# Fitting a helical minibinder to a polyketide cyclase

This site on a polyketide cyclase from Actinomycetota poses a mixed chemical problem. Tryptophans, leucines and prolines form a greasy, uneven surface, while arginines nearby carry positive charge. A binder has to cover the nonpolar parts without crowding them, and still offer partners to the charges and exposed backbone.

The target sequence, which may be a single domain of the enzyme: MRTLASVTRESSASPSAFYARWVDHDSWREWSPDTEWARVEGEVRRGARGILKPVGGPRTAFEISELEPDRVYTDVSRMPGARLTFRHEVEPTPGGSRLTVLVTLEGPLSWLWARTAFAGFERSVPADLDRLVALVEAVHAR

The starting design, an acidic minibinder of 64 residues: DDDEIEIAIAAVNYAIDQYKELKASEDGDGDEDDYYYEEQLMYVILQALELVVAALEDEDDDDD

Computed backbone of the complex, before any changes:
Amino acid sequence: MRTLASVTRESSASPSAFYARWVDHDSWREWSPDTEWARVEGEVRRGARGILKPVGGPRTAFEISELEPDRVYTDVSRMPGARLTFRHEVEPTPGGSRLTVLVTLEGPLSWLWARTAFAGFERSVPADLDRLVALVEAVHAR
Amino acid sequence: DDDEIEIAIAAVNYAIDQYKELKASEDGDGDEDDYYYEEQLMYVILQALELVVAALEDEDDDDD
């Protein structure tokens, strides 16, 4: 198993504000510029399947593997020779929230995927989290 | 550089084997992931080919 990114941030916004963004797949392109679109078939629930289209890459099927309101959203993408897991967690703090995003990759071709499609996740995943925090805080401060 | 070529060969062989398995099992699962999986197999092959081209271009620098 390889860790592609592990990032923690603090925010003045509430945990529910971040969770609402994670389960709103249509909004992902607002803070993740490498996402062209994402959608889930039917209701967002644990076990739901979805499709994500990244900029410059093929459509990718995923499944929501963990879902706890206002705390955890995890998706797992399957691709040839690898599984990519994005675990999003938020916990309350006296000042608002603490956010953690952990991205891991497993499988016999994980080195290829890490070197090609997922090269740069070490920088882009934290940048996306920073954009998400800024977006949510701007809305929250109104 | 030799590691990149070995990885590319492994990726292509993996994709070929997976494609053969996919075609052998087409009968009736009707799994929608099969459509996206074929696209993913093509991506693996393309990425592997790009690695090979890059490695060969670096080796050709010695001919100058």

Nothing here is measured: every structure and every effect on binding is a computed prediction. Each variant is compared with the reference, the best design up to that point, and mutations are always in the binder.

## Along the binder's second helix

Do D31T, Y36H and L51P together make the binder stick better?

Result: No, predicted binding is far worse, and no reliable complex emerges. In the reference, Tyr36 rests on the target's Ile51 and Arg59, the binder's Leu51 grazes target Leu112 and Arg115, and loop residue Asp31 has no lasting contact. Proline disrupts helices, making L51P a suspect, though it is not tested alone.

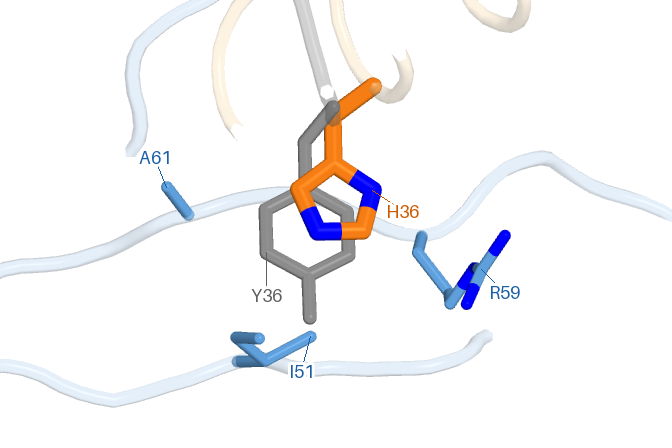
Y36H beside target Ile51, Arg59 and Ala61, with the old side chain gray, the new one orange and target residues blue. Here and below, any dashes link polar atoms that lie close in one sampled model; the text goes by what most predictions agree on, which may be fewer bonds.

Would Y36M, L41F and Y43L strengthen the binder's grip?

Result: No, the modelled grip is much weaker, with no trustworthy placement. Besides replacing Tyr36, this variant enlarges Leu41, which sits on the target's Pro80, and removes the Tyr43 ring from target Pro58, Trp113 and Ala117. All the replacements are hydrophobic, which suggests that shape matters as well as greasiness.

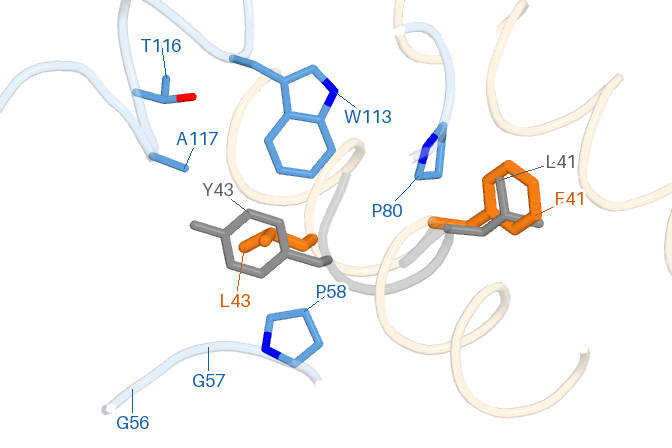
Y43L and L41F with target residues including Pro58, Pro80 and Trp113.

If the binder carried Y35Q, would binding get stronger?

Result: No, predicted binding stays about the same. Neither tyrosine nor glutamine at this second-helix position touches the target consistently, so there is probably little to gain or lose.

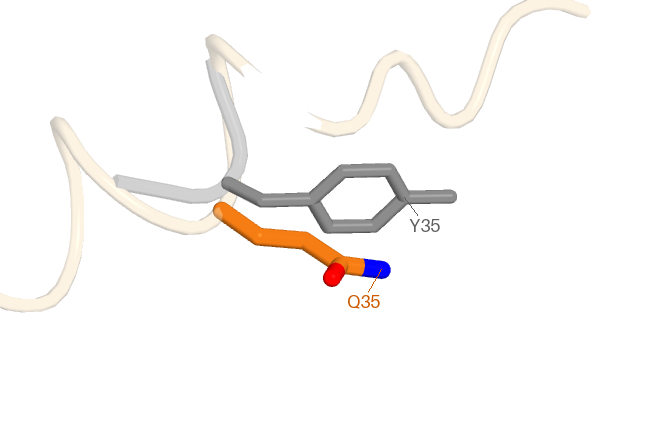
Y35Q, with no target residue close enough to draw.

How would binding shift if the binder took on Q47L?

Result: It is predicted to strengthen, and this variant becomes the reference. Gln47 lies against the target's Thr116, while leucine also reaches Leu112 and Trp113. Replacing a polar amide with hydrocarbon probably suits this oily patch, even though the binder's Tyr43 loses touch with target Ala117.

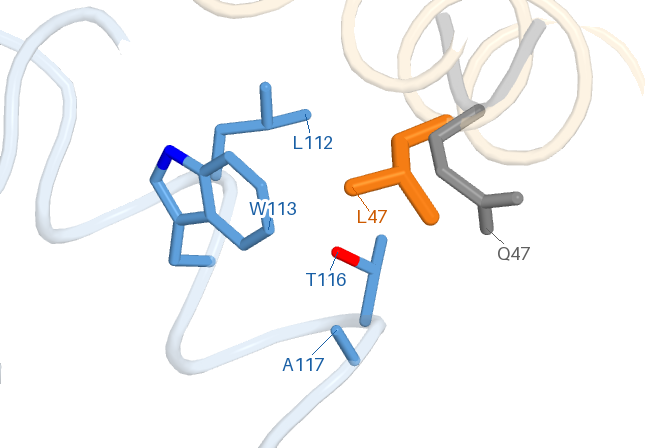
Q47L among target Leu112, Trp113, Thr116 and Ala117.

## The hydrophobic patch and the proline loops

What is the expected effect of A11V?

Result: Binding is expected to fall sharply, and the binder no longer docks convincingly. Ala11, in the first helix, sits against the target's Leu109. A branched valine may simply be too large for that space, and it also favors helices less than alanine does.

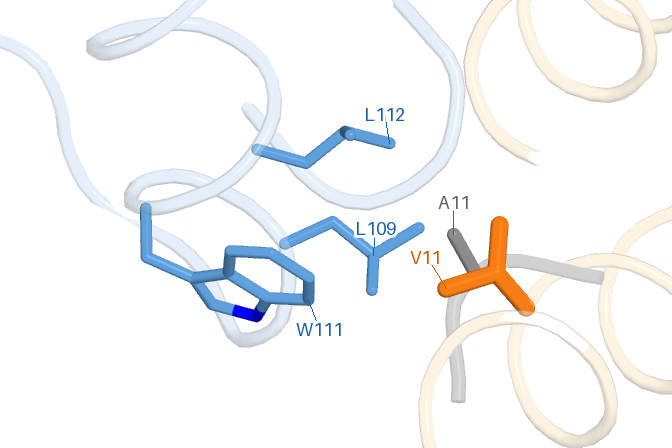
A11V near target Leu109, Trp111 and Leu112.

Does L51Y make the binder stick better?

Result: No, computed binding is worse. The binder's Leu51 only brushes target Leu112, whereas tyrosine settles against Trp111. An aromatic pairing sounds attractive, so the contacts do not explain the loss.

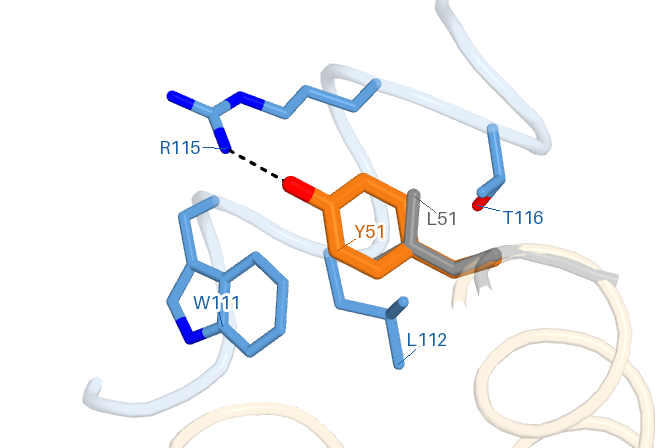
L51Y beside target Trp111, Leu112, Arg115 and Thr116.

Would D1S, A8T and Q40L strengthen the grip?

Result: No, the predicted grip weakens. The binder's Gln40 lies between target Pro58 and Pro80, hydrogen bonding to Thr60 and the backbone of Arg59. Leucine keeps the proline contacts and adds Met79, but cannot form those bonds. That is a plausible cost, although positions 1 and 8, which have no steady target contact, could also contribute.

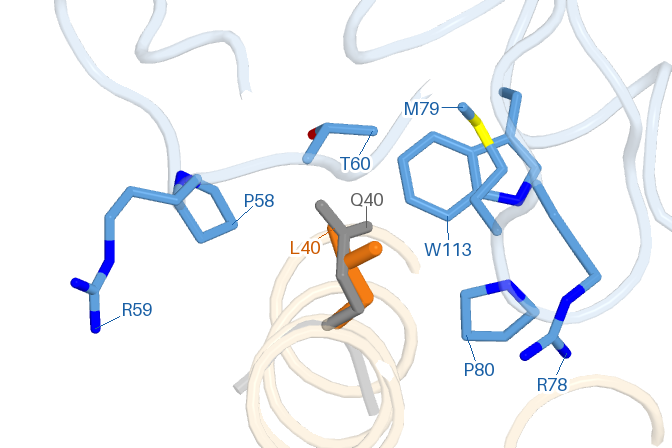
Q40L with target residues including Pro58, Arg59, Thr60, Met79 and Pro80.

If the binder carried Q40M, Y43E and V44M, would binding get stronger?

Result: No, it is modelled to weaken. Met40 gains contact with the target's Met79 and Trp113 but gives up glutamine's hydrogen bonds. Glu43 keeps target Pro58 and loses Trp113, while Met44 extends beyond valine's Pro80 and Trp113 contacts to Leu109 and Leu112. The wider packing apparently cannot offset the lost polar pairing or aromatic ring.

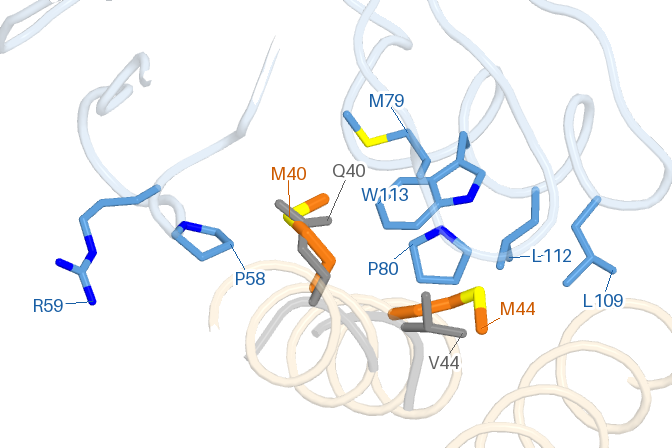
Q40M and V44M with target residues including Pro58, Met79, Pro80, Leu112 and Trp113.

How would binding shift with E4P, Y36R and L47R?

Result: It is predicted to weaken. Pro4 forfeits the first helix's salt bridge to target Arg115, and Arg47 keeps Thr116 but leaves Leu112 and Trp113. Arg36 still lies on the target's Ile51 and Arg59, now putting like charges together. Nearby, binder Glu32 gains a salt bridge to Arg59 while Asp33 loses its bridge to Arg49. Any of the mutations could be responsible.

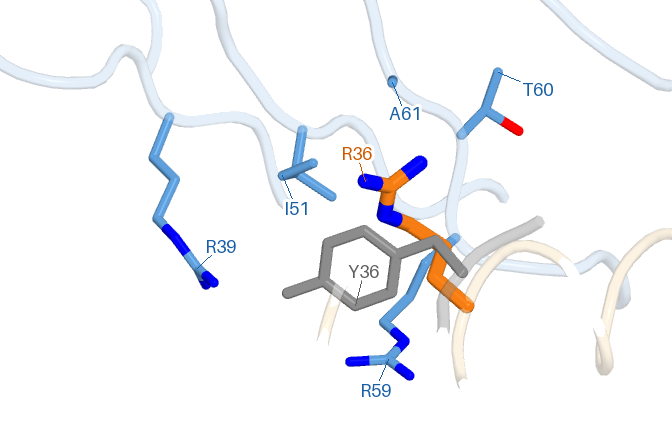
Y36R near target Arg39, Ile51, Arg59, Thr60 and Ala61.

What is the expected effect of Y37F, L41V and V44A?

Result: Binding is expected to diminish greatly. All three binder positions touch the target's Pro80 before and after, and Phe37 adds Arg78 and Met79. However, the binder's Tyr14 slips off Pro80 and loses its hydrogen bond to the Gly81 backbone. The smaller side chains at 41 and 44 may leave this region loosely packed.

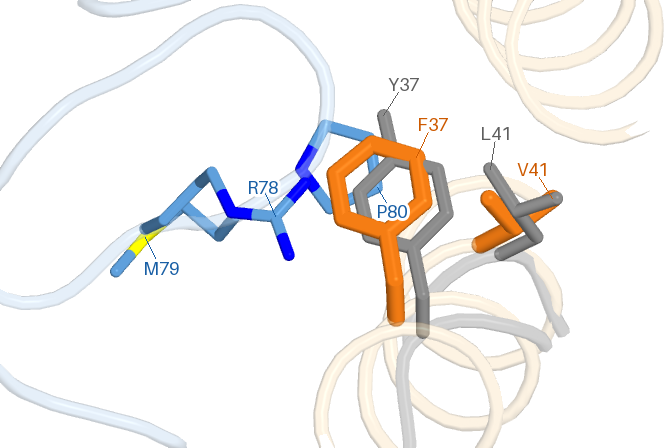
Y37F and L41V beside target Arg78, Met79 and Pro80.

## The first helix and the center of the interface

Does A8T alone make the binder stick better?

Result: No, predicted binding is far worse. Neither residue contacts the target steadily, and binder Leu51 even gains contact with target Arg115 and Thr116, so the interface offers no clear explanation. Threonine may disturb the binder's own helix packing. The earlier variant containing A8T suffered less, so its loss cannot be pinned on Q40L.

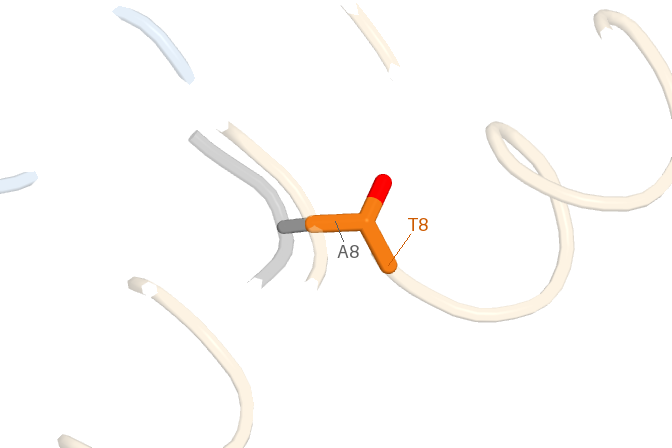
A8T, with no target residue near enough to show.

Would A11V, E39D and Y43R strengthen the grip?

Result: No, the computed grip is far weaker, and no dependable complex forms. Aspartate shortens the side chain that pairs with target Arg59, and arginine replaces the ring lying on target Pro58 and Trp113. Since A11V has a similar effect alone, this says little about the other two.

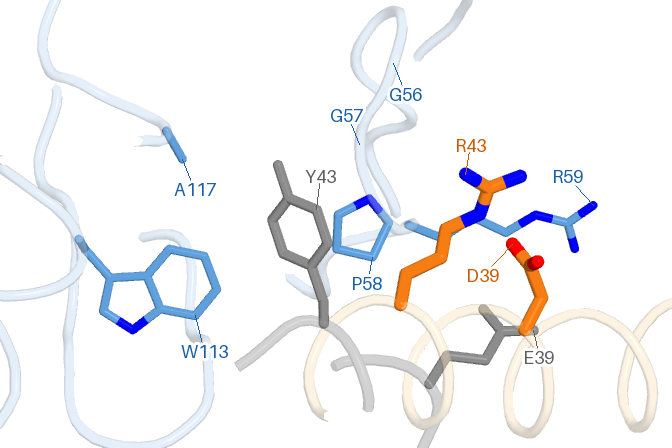
Y43R and E39D with target residues including Pro58, Arg59 and Trp113.

If the binder carried Y37L, V44F and L47H, would binding get stronger?

Result: No, it is predicted to weaken severely, leaving the binder's position uncertain. Tyr37 and Val44 normally meet the target's Pro80, and Val44 and Leu47 meet its Trp113. Phenylalanine may overfill that space, and histidine brings polarity back to position 47, but their effects cannot be separated.

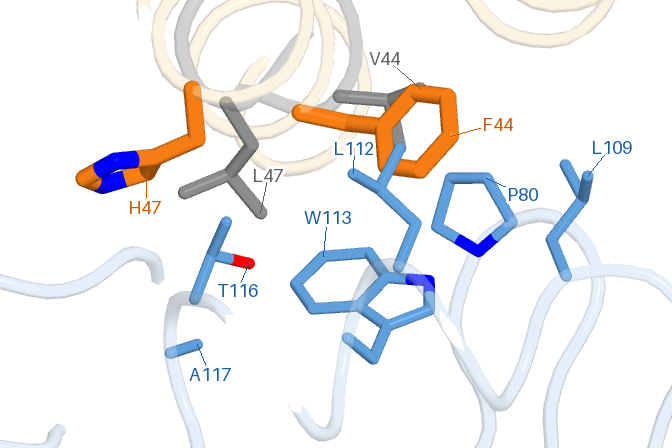
V44F and L47H with target residues including Pro80, Leu112, Trp113 and Thr116.

How would binding shift with E39Q, L41W and L47S?

Result: Modelled binding drops steeply, again without a credible docked structure. Glutamine removes the charge facing target Arg59, tryptophan adds considerable bulk at the position against Pro80, and serine is probably too small and polar to cover Leu112 and Trp113. Each is a reasonable suspect.

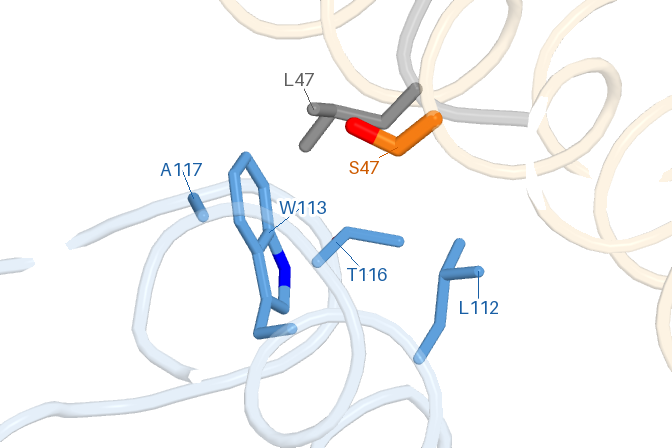
L47S near target Leu112, Trp113, Thr116 and Ala117.

What is the expected effect of I7A, Y14W and Y36I?

Result: Binding is expected to improve greatly, and this variant becomes the reference, retaining Q47L. Ala7 keeps the target's Trp111 but releases Leu112. Trp14 stays on target Pro80 and Leu109 while giving up Gly81 and its backbone hydrogen bond. Ile36 holds target Ile51 and Arg59 and adds Thr60.

Elsewhere, binder Glu32 pairs with target Arg59, Ala48 meets Leu112, and binder Leu51 reaches Trp111. The helices may be seating more snugly, though no single mutation can take the credit.

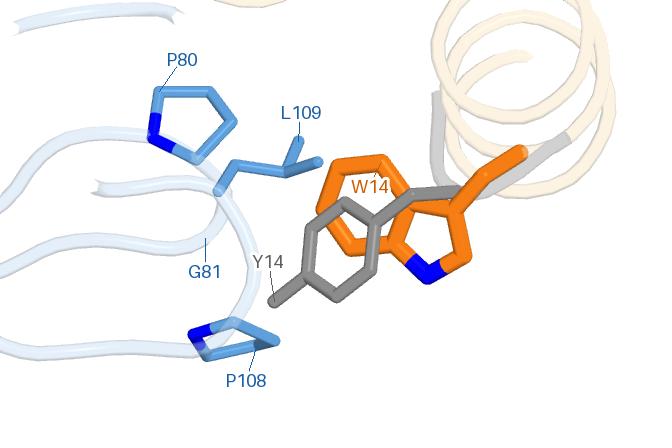
Y14W beside target Pro80, Gly81, Pro108 and Leu109.

Do V44L, L51Y and D62A make the binder stick better?

Result: No, predicted binding stays roughly where it is, so the reference stands. Leu44 keeps the target's Trp113 but trades Pro80 for Leu112, which binder Ala48 no longer touches. Tyr51 retains leucine's contacts with target Trp111, Arg115 and Thr116, adding Leu112 and a hydrogen bond to Arg115. Position 62 has no steady contact either way. L51Y hurts the earlier reference when tried alone, so its effect may depend on its neighbors.

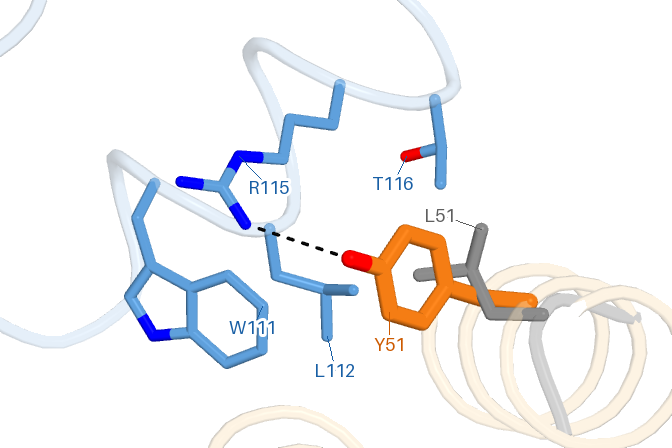
L51Y with target Trp111, Leu112, Arg115 and Thr116.

## What this target wants

The best design carries I7A, Y14W, Y36I and Q47L. It is predicted to bind far better than the start, with a confidently modelled interface.

Its sequence: DDDEIEAAIAAVNWAIDQYKELKASEDGDGDEDDYIYEEQLMYVILLALELVVAALEDEDDDDD

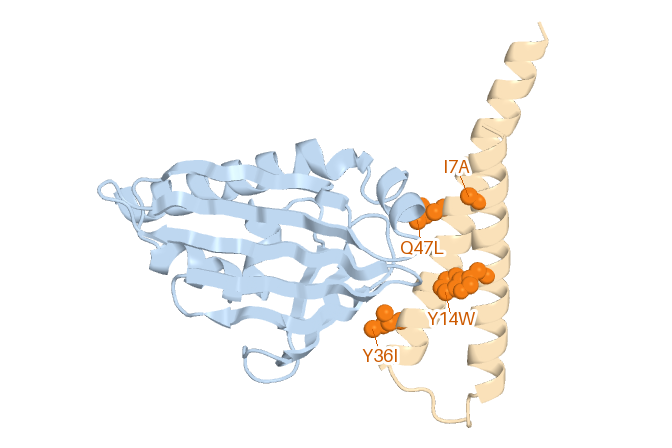
The final complex, with the target pale blue, the binder pale orange and side chains that differ from the start as orange spheres.

The predictions favor well-fitted nonpolar cover for the target's helical patch and loop prolines. Leucine at binder position 47, against Trp113 and Thr116, is the one gain traced to a single mutation. Around it, Tyr43 covers target Pro58 and Trp113, while Tyr37, Leu41 and a modest aliphatic residue at 44 surround Pro80. Ala7, Trp14 and Ile36 are favored as a set.

The favored design also keeps its polar partners, although none is tested alone. Binder Gln40 hydrogen bonds to target Thr60 and the Arg59 backbone, and acidic residues at 4, 32, 33 and 39 pair with the target's arginines.

The clearest things to avoid are threonine at 8 and valine at 11, where the predictions prefer alanine. With less certainty, they argue against polar residues at 47, replacing Tyr43 or Gln40, proline within the helices, and large size changes at 41 and 44. Extra contacts alone do not ensure better predicted binding.